# Editing a nanobody against Acidaminococcus dephospho-CoA kinase

An exposed phenylalanine on one helix marks this site on dephospho-CoA kinase from Acidaminococcus, the enzyme that completes coenzyme A synthesis. The binder is a 115-residue nanobody. All structures and binding effects described here come from computation, and none has been measured.

Target sequence, possibly a single domain: MIIGLTGGIASGKSTVSAYLAQKGIPVFDADRSGWHVEEKGSPCLARLAKRFGEKILMADGRLDRTRLAALAFSSKEATQDLNAIVHGAIKEERDAFLRLHKDDSLVVIDAPLLLEGHWESVCDEVWLVFIPEEEQVRRAMKRSGITRKEVLMRIRRQMPLVEKRKMADVIIDNSQTLEALYEQVDQALMKALERASTMENEKFS

Starting nanobody: QVQLQESGGGLVQAGGSLRLSCAVSGILIYYANLYWYRQAPGKQRELVAIIDRGGSTEYADSAKGRFTISRDNTKNTVYLQMDNLKPEDTAVYYCNAERGEGDYWGQGTQVTVSS

Predicted complex (target, then binder):
């Protein structure tokens, strides 16, 4: 069973993701993958060098992002090629993770932009770490010392949590205590394992 | 490893103009949401302008019509053009980049507007 885990600004998705990993559940971190595909020696970096030239590599083989930017954003076609190589590499890492863990009863894809990127199509369930918008504002104001107006402007740059809620199969409410959060995750896991057992029976029927 | 370096600040008379630059290394700004903030002495840091990954812009009410955020993806650089400057625009201006869950800040550049 593949769970897509997502959230919004100040929702606490990373707390849930860390808790799931602590329980021994395999987690694919889409943000970490975005960094990893551009690392020295990666297949993505080799493809970028083939497309844009070896000059995008530093002497030690790391990516020269200044040189890449100058080349890749020089035309619409170059930009499209950059996007195809990078997004393709991240999807390849995701798919490799899914193949590696094909026999695991439950795995997690952790992506803050899971729904915006349409990754729900590879998930069996979507879990949303949810808080009300006023709580997003309050927590972001407290943590960053920024104004309510500023937080609302940042929230508008993402799909609203209320819209994500309509697309999610499971809601993890993080408006209460950390203990209450973990209890909900534990209950959601137990129910997901039950649904995974039902899916296996339907496969063999 | 990600670094944001602001420049272009300084002393200017009211009614004048400045262009701030933020050179970014360690990430491609093409994949980031980009922000300018400012902080006057004794005040909270406030958002001035946003340019998202898609190129859409928004401005704080105090900046509308006078300030323009832009980016040059080929130079990996974000700009803030500030026109018709007022003494109340005096602040340290900060560049901020958001990529995924990463949140990166520059050290700031001082803008001082004399009356």

Numbering runs sequentially along each chain rather than by an antibody scheme. The phenylalanine is the target's Phe73, and the nanobody's CDR1 packs around it through Leu28 and Tyr30. CDR2 and the adjacent framework meet a second target helix, bearing Glu150, Met153, Arg154 and Arg157, while CDR3 reaches the target's Lys13 and Arg154. Each trial modifies the best design so far, called the parent, and is compared with it.

## Trial 1: S56R

The prediction for S56R is no effect on binding. Ser56, in CDR2, only grazes the target's Arg157, and arginine finds no lasting partner, while the binder's Ile50 slips off Arg157. The position contributes little in either form, and the parent stays.

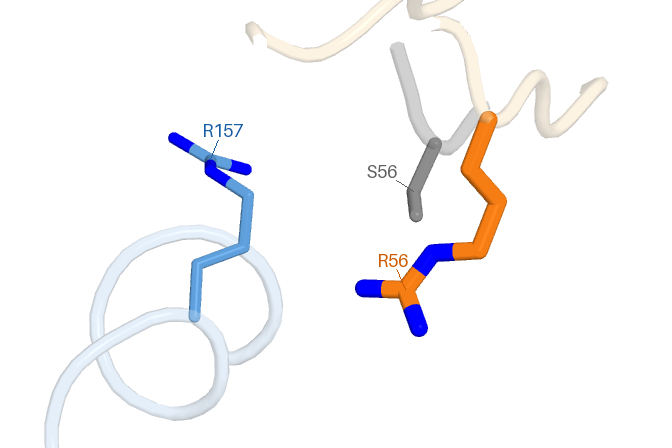
S56R near the target's Arg157, with the old side chain gray, the new one orange and target residues blue. Dashes in these pictures mark polar contacts in a single prediction; some don't hold up in repeat predictions, and the text doesn't count them.

## Trial 2: Y35S+I50V+D103S

In silico, the affinity of Y35S+I50V+D103S is on par with the parent's. Serines at 35 (CDR1) and 103 (CDR3) give up packing and a salt bridge, respectively, with the target's Arg154. Val50 in CDR2 keeps the target's Met153 but misses Arg157, which also loses its salt bridge to the binder's Glu58. The contacts do not explain why these losses cost so little. Nothing is carried forward.

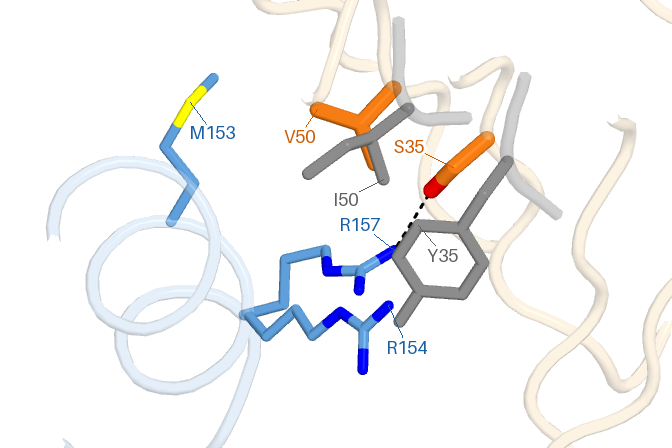
I50V and Y35S beside the target's Met153, Arg154 and Arg157.

## Trial 3: Y31L+I50R

Y31L+I50R is expected to leave the nanobody a far weaker binder, with no reliable pose. The edits remove the hydrogen bond from CDR1's Tyr31 to the target's Asn83 and put a positive charge where Ile50 packs on the target's Met153 and Arg157. Repulsion from Arg157 is plausible, although either edit could be responsible.

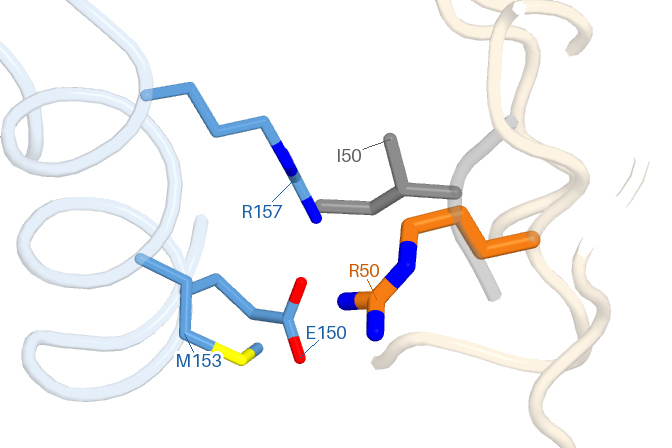
I50R with the target's Glu150, Met153 and Arg157.

## Trial 4: L28M+D103S

For L28M+D103S, the predicted call is unchanged binding. Methionine preserves Leu28's packing on the target's Arg65, Ala69 and Phe73 and adds Leu68, as suits a flexible hydrophobic chain. Ser103 again forfeits the Arg154 salt bridge, and the binder's Tyr31 and Thr74 lose hydrogen bonds. Gains and losses may cancel, and the parent is retained.

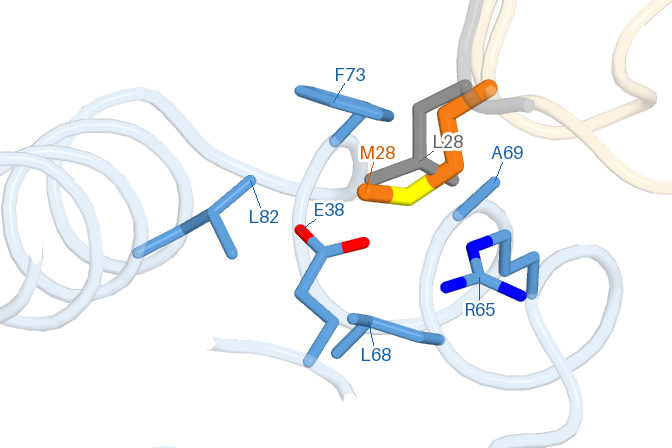
L28M among the target's Arg65, Leu68, Ala69 and Phe73.

## Trial 5: Y30D+Y31F+T57V

Modelled affinity for Y30D+Y31F+T57V falls far below the parent's, and the complex cannot be placed with confidence. In the parent, Tyr30 packs on the target's Phe73 and Thr79, and both tyrosines hydrogen-bond to its Asn83. CDR2's Thr57 is peripheral. A short, charged aspartate seems a poor substitute for a ring against Phe73, but it is not tested alone.

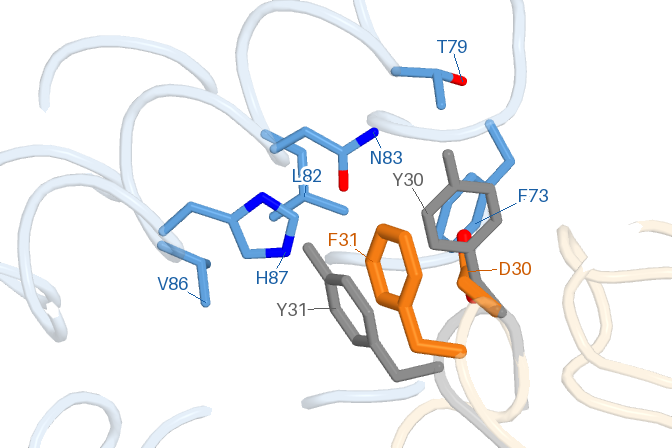
Y30D and Y31F, laid onto the earlier design's pose, near the target's Phe73, Thr79 and Asn83.

## Trial 6: Y31F+I50F+R53L

Y31F+I50F+R53L is predicted to give an equally good binder. Phe31 trades the hydrogen bond to the target's Asn83 for packing on Leu82, so the hydroxyl appears dispensable here. Phe50 covers the target's Met153 and Arg157 as isoleucine does, and CDR2's Leu53 drops a marginal contact with Leu113. Elsewhere, the binder's Arg99 gains a salt bridge to the target's Glu38, while its Asp52 loses one to Arg157. The parent stands.

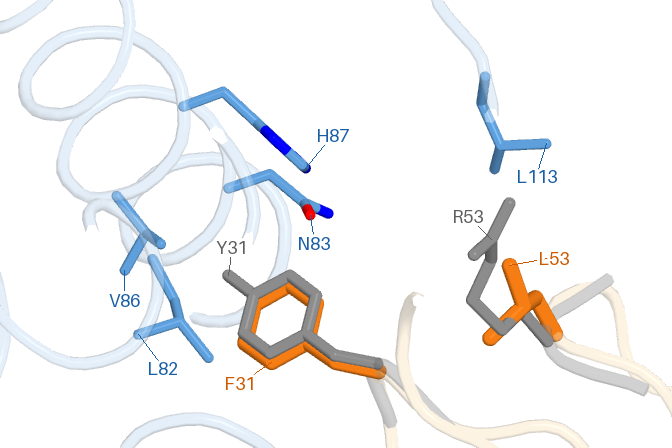
Y31F and R53L with the target's Leu82, Asn83 and Leu113.

## Trial 7: Y30M+E101W

The prediction for Y30M+E101W is sharply reduced binding, without a dependable pose. Besides removing the Tyr30 ring, the pair replaces CDR3's Glu101, which forms a salt bridge with the target's Lys13, packs on Pro112 and hydrogen-bonds to Asp31 through its backbone. Bulky, neutral tryptophan cannot pair with the lysine's charge, though the two losses cannot be separated.

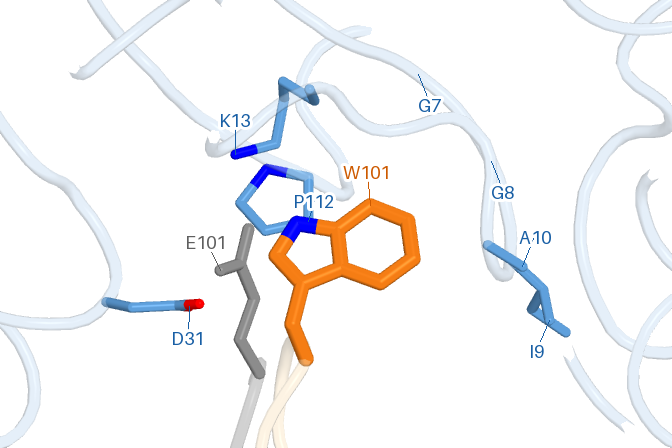
E101W near the target's Lys13, Asp31 and Pro112.

## Trial 8: S56Q+G100H+E101L

In silico, S56Q+G100H+E101L declines in affinity relative to the parent. Gln56 makes no stable contact. In CDR3, His100 packs on the target's Asp31 and Leu113, where glycine hardly reaches, and Leu101 packs on Ile9 and Pro112. This added packing may not repay the loss of the Lys13 salt bridge and of the hydrogen bond from the binder's Tyr30 to Asn83.

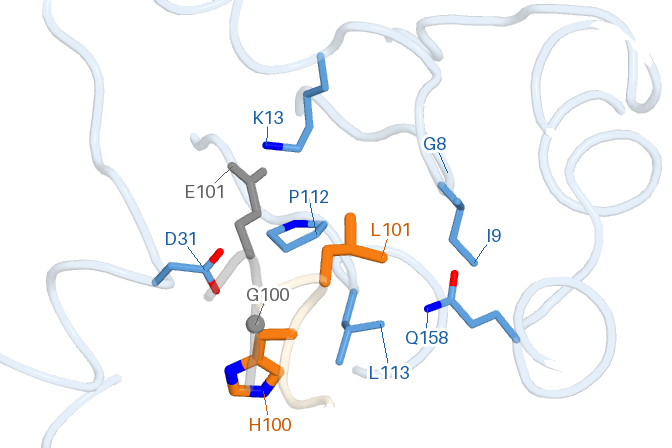
E101L and G100H among the target's Ile9, Lys13, Asp31, Pro112 and Leu113.

## Trial 9: N96G

N96G is computed to make the nanobody a stronger binder. Asn96, at the base of CDR3, hydrogen-bonds to the target's Arg154, whereas glycine makes no persistent contact, and the binder's Tyr37 stops packing on Glu150. These losses do not account for the gain; perhaps removing the side chain lets its neighbours settle around Arg154. This variant becomes the parent.

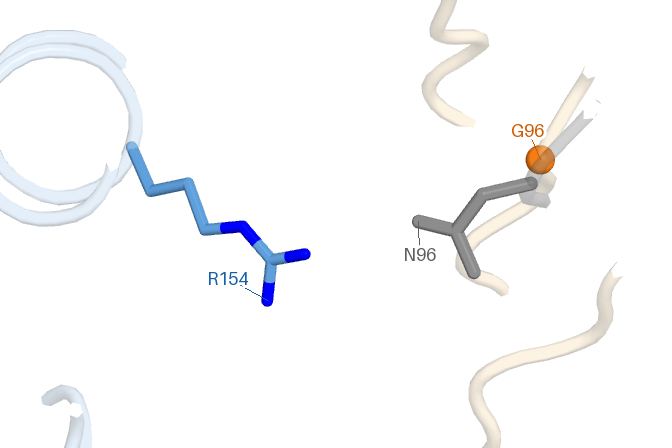
N96G next to the target's Arg154.

## Trial 10: Y35K+S56R

For Y35K+S56R, the predicted call is enhanced binding. Tyr35, which in this parent hydrogen-bonds to the target's Arg157, gives way to a lysine that forms a salt bridge with Glu150, despite lying close to Arg154. The binder's Tyr37 gains a hydrogen bond to the target's Thr147 backbone and loses one to Arg154. Arg56 remains unpartnered and was neutral alone in trial 1, so lysine is the likelier cause. Both edits are carried forward.

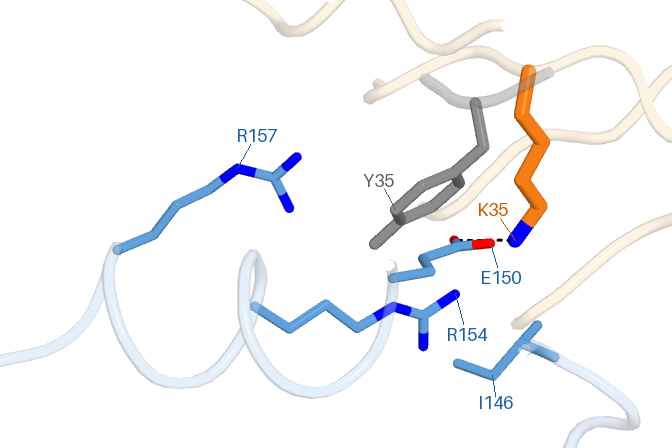
Y35K with the target's Ile146, Glu150, Arg154 and Arg157.

## Trial 11: D103Q

The modelled affinity of D103Q is lower than the parent's. Asp103 now hydrogen-bonds to the target's Ser144 as well as pairing with Arg154; neutral glutamine merely brushes both, and the binder's Tyr37 loses packing on Ile146 and Glu150. Because serine was tolerated in trials 2 and 4, alongside other edits, the acid may matter mainly in this remodelled interface. Asp103 stays.

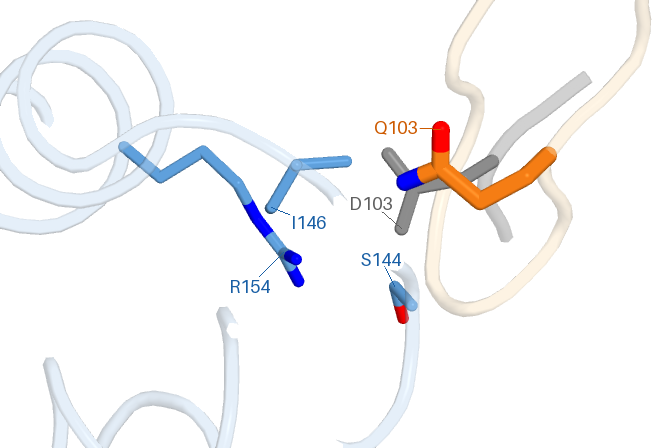
D103Q beside the target's Ser144, Ile146 and Arg154.

## Trial 12: L28E+Y30V+N33S

L28E+Y30V+N33S is expected to yield a much weaker binder, whose placement is uncertain. These CDR1 edits put a charge where Leu28 packs on the target's Ala69 and Phe73, remove Tyr30's ring and hydroxyl, and shorten Asn33, which rests on the target's Arg157. Disrupted packing around Phe73 is a reasonable, though unisolated, explanation.

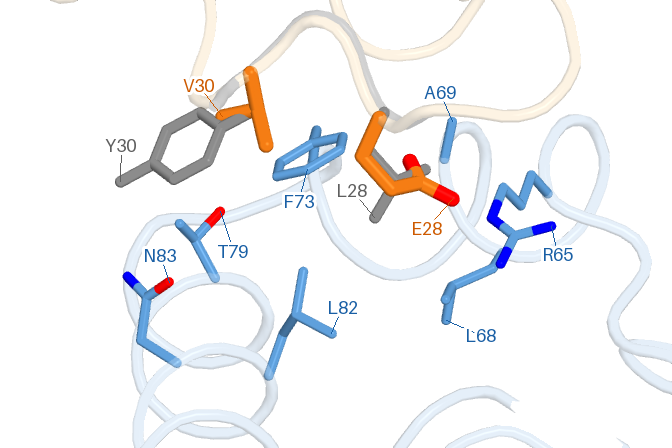
L28E and Y30V, laid onto the earlier design's pose, around the target's Ala69, Phe73 and Asn83.

## Trial 13: N33S+D103S+Y104R

The prediction for N33S+D103S+Y104R is a large loss of binding, and no trustworthy pose emerges. The serines replace residues that hold the target's Arg157, Ser144 and Arg154, while CDR3's Tyr104 only skims Trp35. Removing an acid and adding an arginine may suit this basic surface poorly, but no single edit can be blamed.

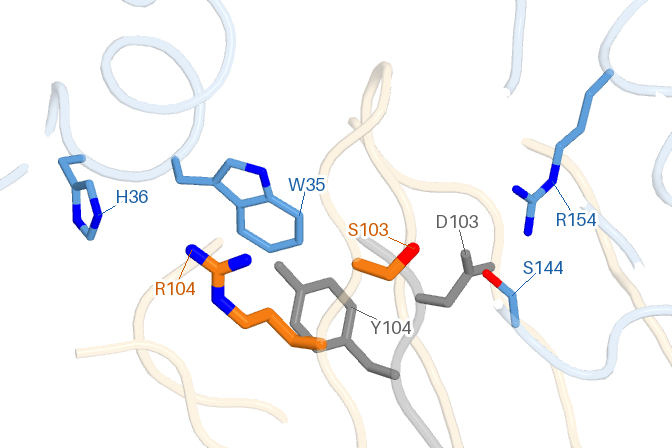
D103S and Y104R with the target's Trp35, Ser144 and Arg154.

## Trial 14: K35R+D52E+R56Y

In silico, K35R+D52E+R56Y improves on the parent's affinity. Arg35 maintains the salt bridge to the target's Glu150. In CDR2, Asp52 scarcely reaches the target's Arg157, whereas the longer glutamate forms a salt bridge with it and packs on Met153. Tyr56 also packs on Met153, where arginine had no partner. Better coverage of this helix probably explains the gain, and all three edits pass into the parent.

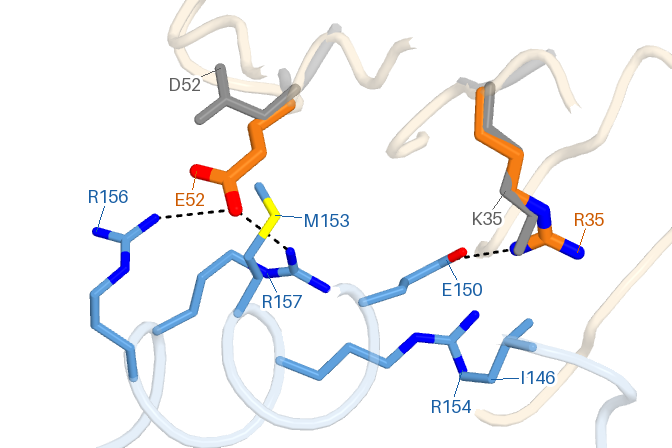
K35R and D52E along the target's Glu150, Met153, Arg154 and Arg157.

## Trial 15: Y30R+Y31I+G100A

Y30R+Y31I+G100A is predicted to leave a far weaker binder, with no well-defined pose. The parent's tyrosines cover the target's Phe73, Thr79 and Leu82 and hydrogen-bond to Asn83, while Gly100 just brushes Asp31. Losing both rings is the more obvious liability, although alanine could also restrict CDR3.

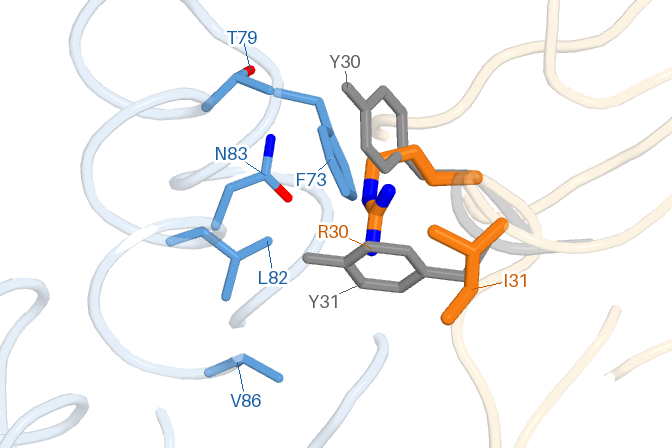
Y30R and Y31I, laid onto the earlier design's pose, near the target's Phe73, Leu82 and Asn83.

## Trial 16: G26A+I27V+L28Q

For G26A+I27V+L28Q, the predicted call is reduced binding. Within CDR1, position 26 stays marginal and Val27 keeps isoleucine's packing on the target's Trp35. Gln28 still touches the target's Phe73 and hydrogen-bonds to the Arg65 backbone, but no longer packs on Arg65 or Ala69. The polar contact seems a poor exchange for hydrophobic cover, and the parent is kept.

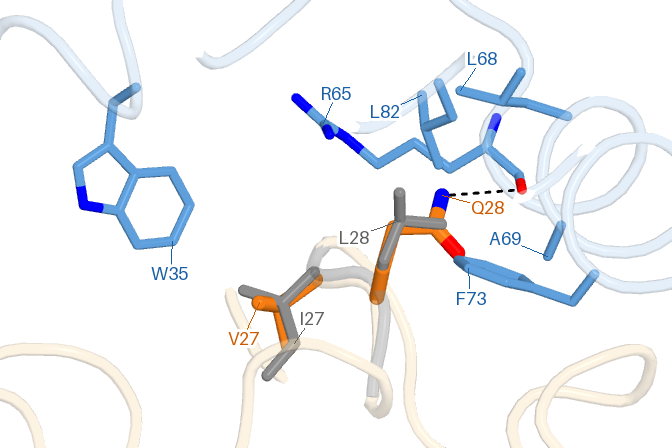
L28Q and I27V with the target's Trp35, Arg65, Ala69 and Phe73.

## Trial 17: Y31R+D103Y

Computed affinity for Y31R+D103Y drops steeply relative to the parent, and the binding mode is unresolved. Arginine puts a charge where Tyr31 packs on the target's Leu82, and tyrosine removes the acid that engages the target's Ser144 and Arg154. Either could contribute, and neither is adopted.

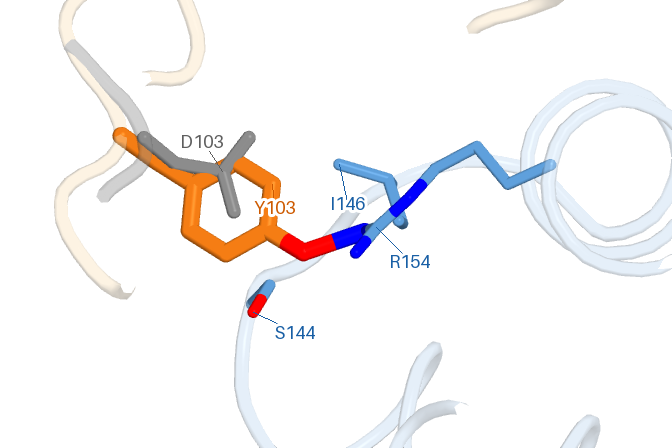
D103Y beside the target's Ser144, Ile146 and Arg154.

## The resulting design

The best design is the trial 14 variant, which differs from the start by Y35R+D52E+S56Y+N96G. It is predicted to bind far better than the starting nanobody, and its modelled interface is confident.

Final sequence: QVQLQESGGGLVQAGGSLRLSCAVSGILIYYANLRWYRQAPGKQRELVAIIERGGYTEYADSAKGRFTISRDNTKNTVYLQMDNLKPEDTAVYYCGAERGEGDYWGQGTQVTVSS

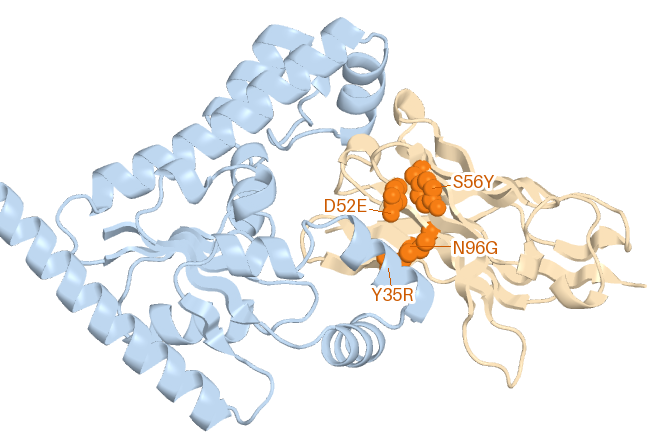
The final complex, with the target pale blue, the binder pale orange and side chains that differ from the start as orange spheres.

## What the target wants from a binder

Around the target's Phe73, the predictions favor hydrophobic and aromatic cover: leucine or methionine at binder position 28, tyrosine at 30, and tyrosine or phenylalanine at 31. Every variant that replaces Tyr30 or removes the ring at 31 fares far worse, though always with other edits present.

Along the target helix from Lys149 to Arg157, they favor matched charges around a packed Met153. Binder position 35 suits lysine or arginine facing Glu150, 52 a glutamate reaching Arg157, 50 a hydrophobic residue, and 56 a tyrosine over Met153. The binder's Tyr37 holds the target's Ile146 and Thr147, and its Glu58 pairs with Lys149.

In CDR3, they favor glycine at 96, with acids at 98, 101 and 103 to meet the target's Arg157, Lys13 and Arg154. The changes to avoid, judging mostly from combined edits, are polar or charged residues at 28, arginine at 50, and hydrophobic replacements for Glu101, along with loss of Asp103 once the surrounding interface has been remodelled.